User: My target is a nucleotidyltransferase substrate-binding protein from Aquificota, and I have a 64-residue minibinder. How does it sit?

Target: MEKFARSFERFKKAYRKFEEVVNNPFLPDIFKDEFLIEITTKRFEYTYEALWKTIKEFLRLRGLECNSPKSCFKEAFKEGLITTEYEEVIFDMIVLRNNLVHVYDEEMAKEIYSKIEQDKFLKAFKTIINKIEEIIQNGV

Starting design: QEEEEYAKKMLEEAEEEFEEMEEEPDDDDDEEEDEMLLPKVLELIYILEKALEQLEKEKKEKFQ

Predicted structure:
Amino acid sequence: MEKFARSFERFKKAYRKFEEVVNNPFLPDIFKDEFLIEITTKRFEYTYEALWKTIKEFLRLRGLECNSPKSCFKEAFKEGLITTEYEEVIFDMIVLRNNLVHVYDEEMAKEIYSKIEQDKFLKAFKTIINKIEEIIQNGV
Amino acid sequence: QEEEEYAKKMLEEAEEEFEEMEEEPDDDDDEEEDEMLLPKVLELIYILEKALEQLEKEKKEKFQ
């Protein structure tokens, strides 16, 4: 419980900071494109890692184990933590996160940046946060 | 000036996140967490430091 609670608080903070970077119209006035791209992609990477770590700790409370993003998301779907309407969005997250490992030039980085800014990723993160909050409040 | 203050705020927030990770209780199972999340926060701090340096450089160039 304590480890899950710490992980969940970190994930919520990560989400808020990622949302700020994506939605704050002042940032393009502050940062050159190259820095804004790097800041945004690192916030996405961190939020993605915090998400699946939180899922891992949640599943541990139910006696389940997972040790990779794909396996943790698969178990989250089975347990009803994430509904099937988000399957494409989660798949897209996995693909984009993997592409960030292989970024080799500025053009590729810019393409990934434009995709991770899409509202569907923010909605998926928020929906998962709301679901976990609902489960905690109901004592399930 | 407002730009520099905002970038500095973002850097301070990232540094606080790093410190919180170092102060967390030591569990036998937490070694994987350090390998996944801690490097990402350090990378973010590095990027923000570079961005702040660039803003300060641009300010000096405008005075010349």
């Amino acid at each position: 419980m304590e480890k899950f609670a710490r992980s969940f608080e970190r994930f919520k903070k990560a989400y808020r900071k990622f949302e700020e970077v994506v939605n704050n119209p002042f940032l393009p006035d502050i940062f050159k494109d190259e820095f804004l791209i790097e800041i945004t992609t690192k916030r996405f990477e961190y939020t993605y890692e915090a998400l699946w770590k939180t899922i891992k700790e949640f599943l541990r409370l139910r006696g389940l184990e997972c040790n990779s993003p794909k396996s943790c998301f698969k178990e989250a779907f089975k347990e009803g933590l994430i509904t099937t309407e988000y399957e494409e969005v989660i798949f897209d997250m996995i693909v984009l996160r993997n592409n960030l490992v292989h970024v080799y030039d500025e053009e590729m980085a810019k393409e990934i940046y434009s995709k991770i800014e899409q509202d569907k990723f923010l909605k998926a993160f928020k929906t998962i946060i709301n679901k976990i909050e609902e489960i905690i409040q109901n004592g399930v | 000036q407002e730009e520099e203050e905002y970038a500095k705020k973002m850097l301070e927030e990232a540094e606080e996140e790093f410190e919180e990770m170092e102060e967390e209780p030591d569990d036998d199972d937490d070694e994987e967490e350090d390998e996944m999340l801690l490097p990402k926060v350090l990378e973010l701090i590095y990027i923000l430091e570079k961005a702040l340096e660039q803003l300060e450089k641009e300010k000096k160039e405008k005075f010349q």

Reply: The structures and all effects on binding are computed by a prediction model, not measured. The binder lays two helices against a mostly helical surface. On helix 1, Y6, A7 and M10 cover target L27, I30 and F31. Helix 2 runs L37, L44, I47, L48 and A51 along the target from Y46 to F35 and F31. Acidic residues around the connecting loop pair with target K3, R6 and R10. Each trial builds on the best design so far, the incumbent, and is judged against it.

User: What does E3I/A51W do?

Reply: Binder E3, on helix 1, touches target I30, and A51, on helix 2, nestles against target F31 and F35. The pair is predicted to diminish binding. The complex cannot be placed reliably, so the new contacts are unknown. Tryptophan may be too large for the alanine's space, though neither change is isolated.

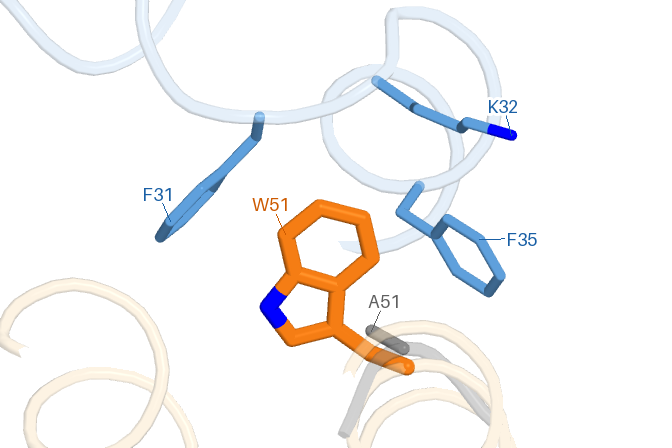
A51W beside target F31, K32 and F35, with the old side chain gray, the new one orange and target residues blue. Throughout, dashed lines are the polar contacts of just the one model drawn; the text counts only contacts that most of the models share.

User: And E33N/K50R?

Reply: On helix 2, E33 pairs with target R10 and touches K53, while binder K50 rests on target F35. This is a predicted gain and becomes the incumbent. N33 keeps only the K53 contact. R50 stays on F35 and adds a salt bridge to target E38. Arginine's reach toward that acid is a plausible cause, but N33 may contribute.

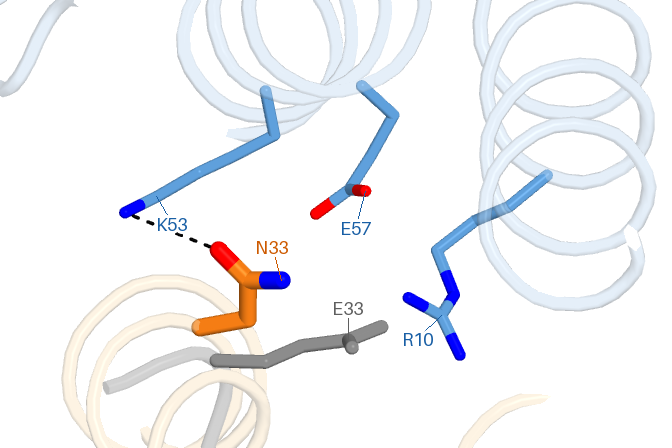
E33N with target R10, K53 and E57.

User: What about E3D/K40I?

Reply: E3 touches target I30. K40, on helix 2, lies on target Y46 and pairs with E45, but sits near the target's positive K42 and R97. The changes are predicted to boost binding greatly, and both carry forward. D3 still touches I30, while I40 fits against K42, E45 and Y46. Replacing a repelled charge with nonpolar packing probably helps, although the credit cannot be divided.

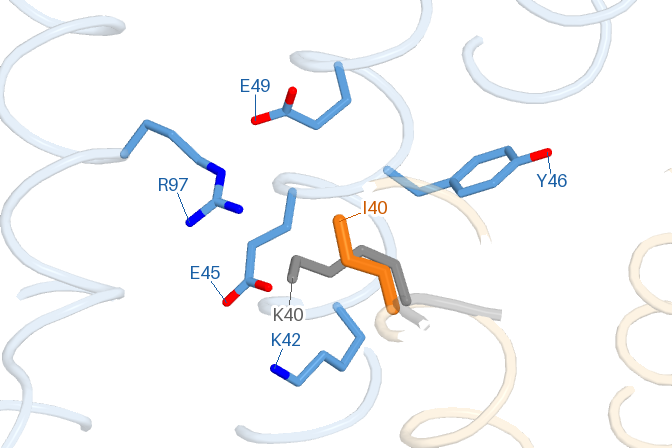
K40I among target K42, E45, Y46, E49 and R97.

User: How does E23R/E43Q fare?

Reply: E23, on helix 1, has no lasting partner. E43, on helix 2, forms a salt bridge with target K42 but lies near target E45. The trial is predicted to be neutral, so the incumbent stays. R23 also finds no partner, and Q43 hydrogen-bonds to K42. Losing an attraction and a repulsion together may even out.

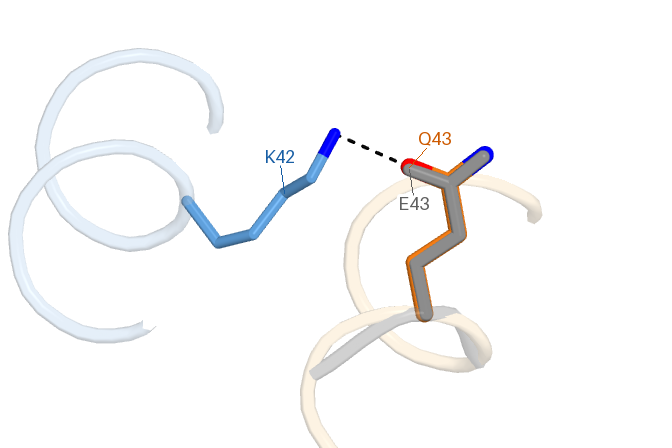
E43Q next to target K42.

User: What if the pair is L37M/E43Q?

Reply: L37, on helix 2, sits against target Y46, E49 and A50, and E43 again pairs with target K42. The score is about level. M37 keeps leucine's partners and also reaches target R10, while Q43 repeats its hydrogen bond. Methionine seems an adequate substitute of similar size, but neither change is kept.

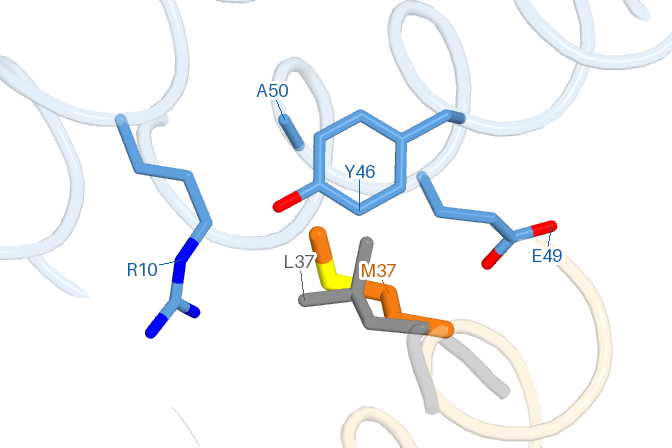
L37M with target R10, Y46, E49 and A50.

User: What happens with E24W/D30H?

Reply: Loop residue E24 touches target R6 and pairs with R10. D30, early in helix 2, pairs with target K53 near E57. Predicted binding hardly moves. W24 lies across target R6, S7 and R10, and H30 makes no persistent contact. Either these salt bridges matter little or the new packing offsets their loss.

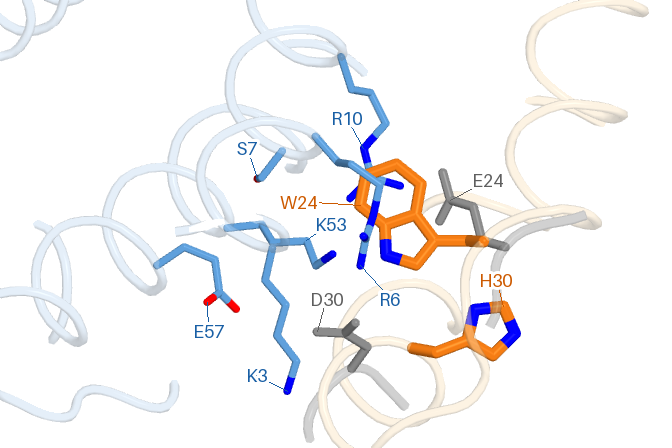
E24W and D30H with target K3, R6, S7, R10, K53 and E57.

User: And M36Y/I40T?

Reply: M36, on helix 2, touches target E49, and I40 meets target K42, E45 and Y46. This is predicted to be neutral. Y36 adds target W52, while T40 keeps E45 and Y46. Position 40 apparently accepts another compact, uncharged side chain, unless the tyrosine masks a cost.

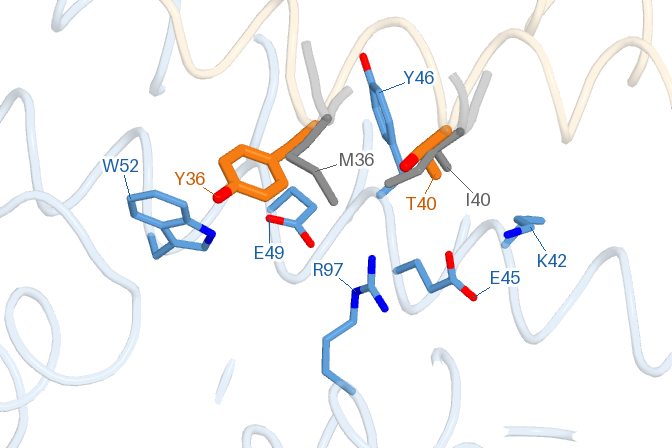
I40T and M36Y amid target K42, E45, Y46, E49, W52 and R97.

User: What comes of L44Q/Q54G?

Reply: Both are on helix 2, L44 against target I39, K42 and R43, and Q54 against target K32 and F35. The variant is inferior by the score. Q44 retains only I39, and G54 loses both partners. A polar amide probably suits this patch less than leucine, which can pack on the hydrocarbon stems of lysine and arginine. Glycine may also weaken the helix.

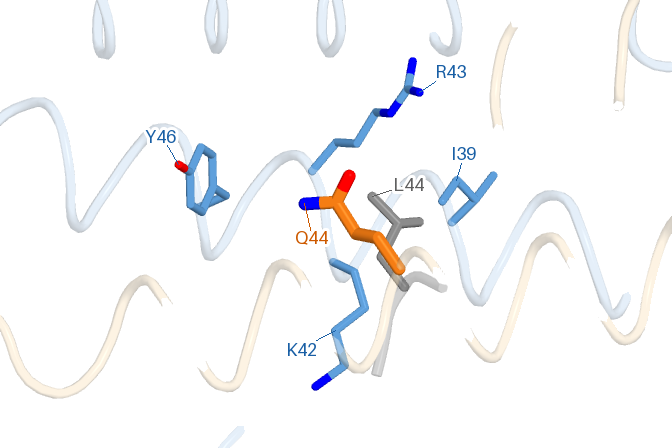
L44Q facing target I39, K42, R43 and Y46.

User: How about E17R/R50K?

Reply: E17, on helix 1, pairs with target R10 and K13 and hydrogen-bonds to Y46. In the incumbent, R50 bridges target E34 and E38 while resting on F35. The result is a predicted loss. R17 merely touches Y46 and K50 only F35, so both sets of salt bridges vanish. Arginine may be unwelcome by the basic patch, and lysine may reach the acids less well.

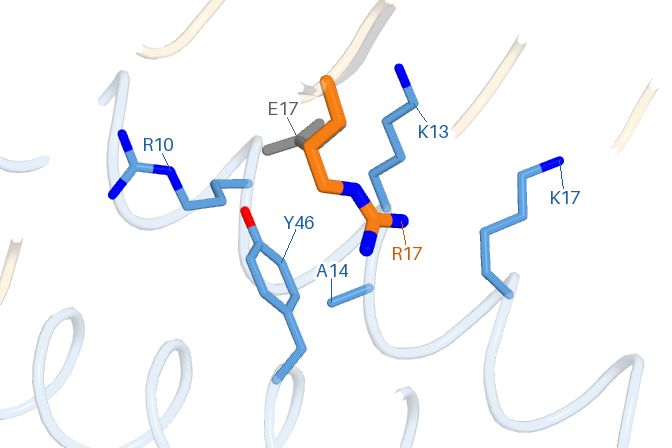
E17R near target R10, K13, A14, K17 and Y46.

User: And E17T/N33L?

Reply: E17 has those same links to target R10, K13 and Y46, and N33 lies on target W52 and K53. The variant roughly ties with the incumbent by the score. T17 only grazes Y46, and L33 keeps K53. The E17 salt bridges thus look dispensable, suggesting that the previous loss comes from R50K, from a positive charge at 17, or from both.

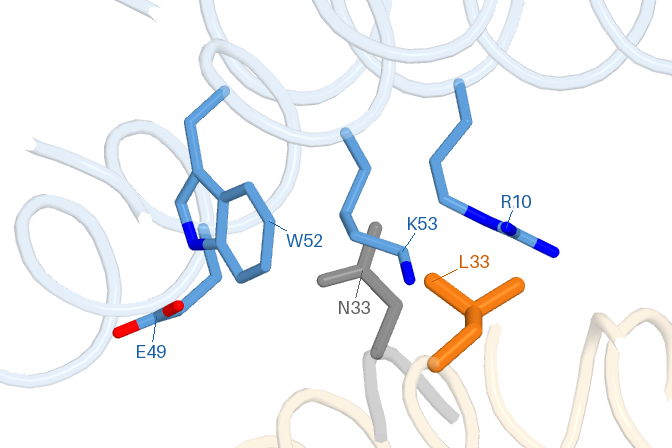
N33L with target R10, E49, W52 and K53.

User: What does L55F/E58D do?

Reply: Late in helix 2, L55 brushes target I30 and E58 pairs with target K32. Predicted binding is essentially unchanged. F55 remains at the fringe of I30 and D58 keeps the salt bridge, so the new residues seem to do the same jobs.

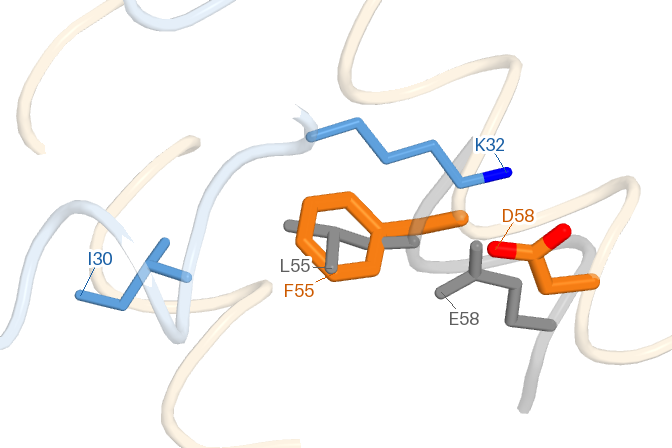
E58D and L55F beside target I30 and K32.

User: What about L44F/A51T?

Reply: L44 contacts target I39, K42 and R43, and A51 contacts target F31 and F35. Neither gain nor loss is predicted. F44 holds all three partners, while T51 keeps only F35. Position 44 seems to tolerate a larger side chain that is still hydrophobic.

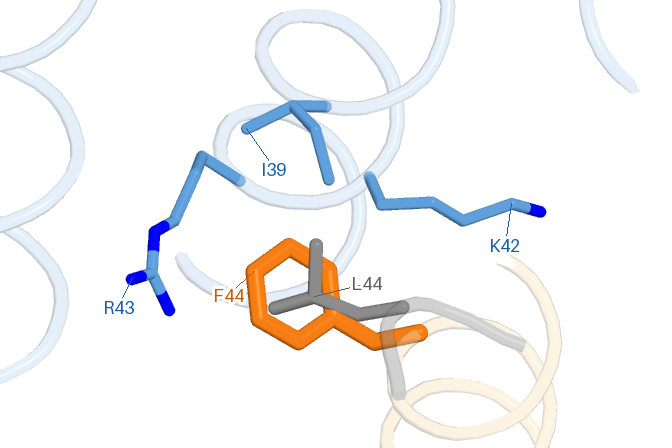
L44F against target I39, K42 and R43.

User: And N33S/E43L?

Reply: N33 touches target W52 and K53, and E43 pairs with target K42 near E45. The effect is predicted to be neutral. S33 keeps both contacts, and L43 leans on K42 without a salt bridge. As with glutamine, the charge at 43 appears optional. Binder R50 also loses its link to target E38, at no evident cost.

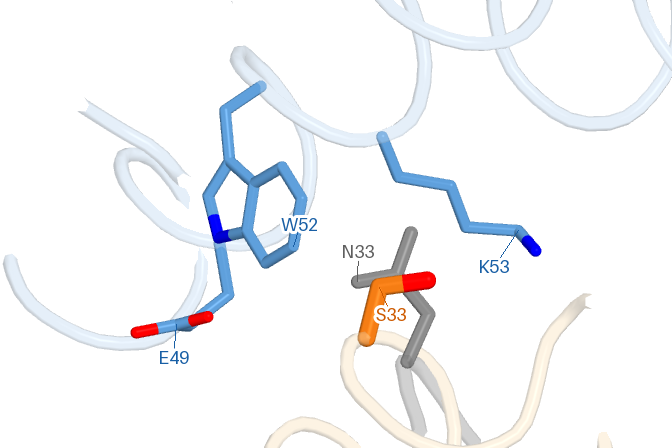
N33S with target E49, W52 and K53.

User: How does I40F/R50W turn out?

Reply: I40 fits against target K42, E45 and Y46, while R50 engages target E34, F35 and E38. The pair is predicted to be strongly deleterious. F40 gives up K42 and reaches target E49 and R97, and W50 keeps only F35. The lost salt bridges may be responsible, or the bulky rings may disturb how helix 2 sits, since binder L44 and Q54 each lose a partner too.

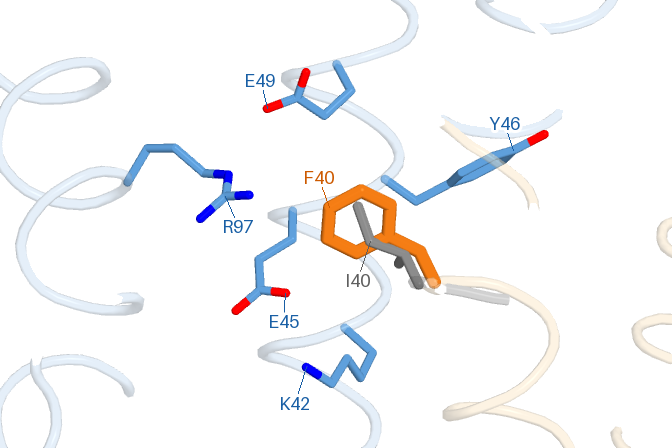
I40F among target K42, E45, Y46, E49 and R97.

User: What of D3M/I47H?

Reply: D3 touches target I30, and I47, on helix 2, lies across target E38 and K42. These changes are predicted to diminish binding. M3 still meets I30, but H47 loses K42, and binder R50 parts from E38. Histidine may cover those side-chain stems less well than isoleucine, though a cost from M3 cannot be excluded.

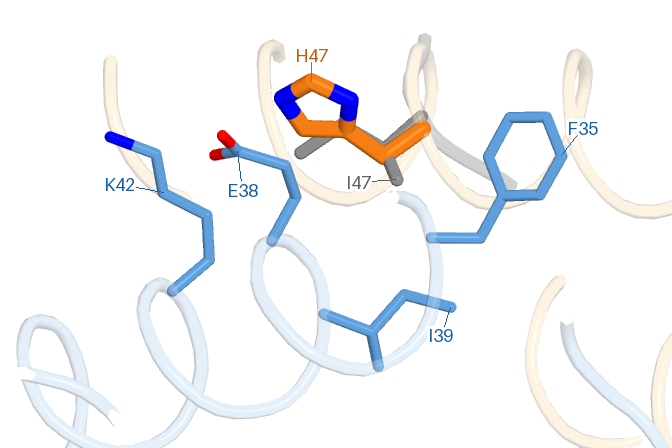
I47H with target F35, E38, I39 and K42.

User: And E13K/R50N?

Reply: E13, on helix 1, pairs with target K17 near target E20, and R50 bridges target E34 and E38 beside F35. By the score, this variant is inferior. Binder K13 scarcely reaches K17, and N50 retains only F35. Every replacement of R50 accompanies a predicted loss, which points to its salt bridges, although here placing lysine near K17 could also hurt.

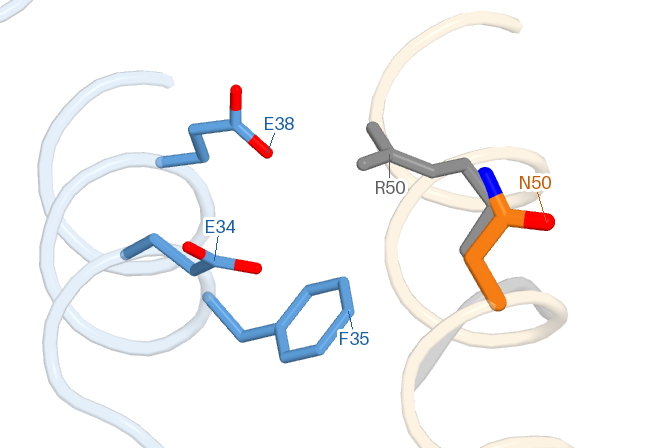
R50N beside target E34, F35 and E38.

User: Which design is best overall?

Reply: The incumbent from the third trial, carrying E3D/E33N/K40I/K50R. It is far superior to the start by the score, and its interface is predicted with confidence.

Final design: QEDEEYAKKMLEEAEEEFEEMEEEPDDDDDEENDEMLLPIVLELIYILERALEQLEKEKKEKFQ

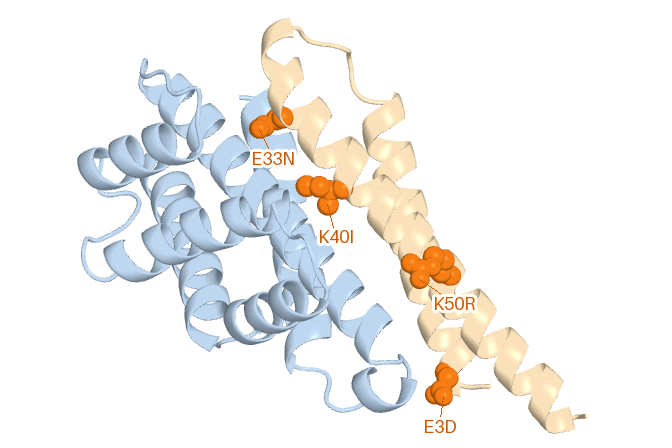
The final complex, with the target pale blue, the binder pale orange and side chains that differ from the start as orange spheres.

User: So what does this target want from a binder?

Reply: The changes come in pairs, so single-position lessons are inferences. The predictions favor a largely nonpolar face on helix 2, built from L37, I40, L44, I47, L48 and A51, with Y6, A7 and M10 of helix 1 covering the area around target F31. They favor a compact, uncharged residue at binder position 40, a hydrophobic one at 44, isoleucine over histidine at 47 and a small residue at 51. At 50 they favor arginine, which can rest on target F35 while reaching E34 and E38.

Binder positions 23, 24, 30, 33, 36, 43, 55 and 58 appear tolerant of the substitutions tried. The predictions argue against lysine or a large ring at 40, glutamine at 44, tryptophan at 51 and giving up R50. They also suggest caution with glycine at 54, hydrophobic residues at 3, and positive charges at 13 or 17, which face the target's basic side chains.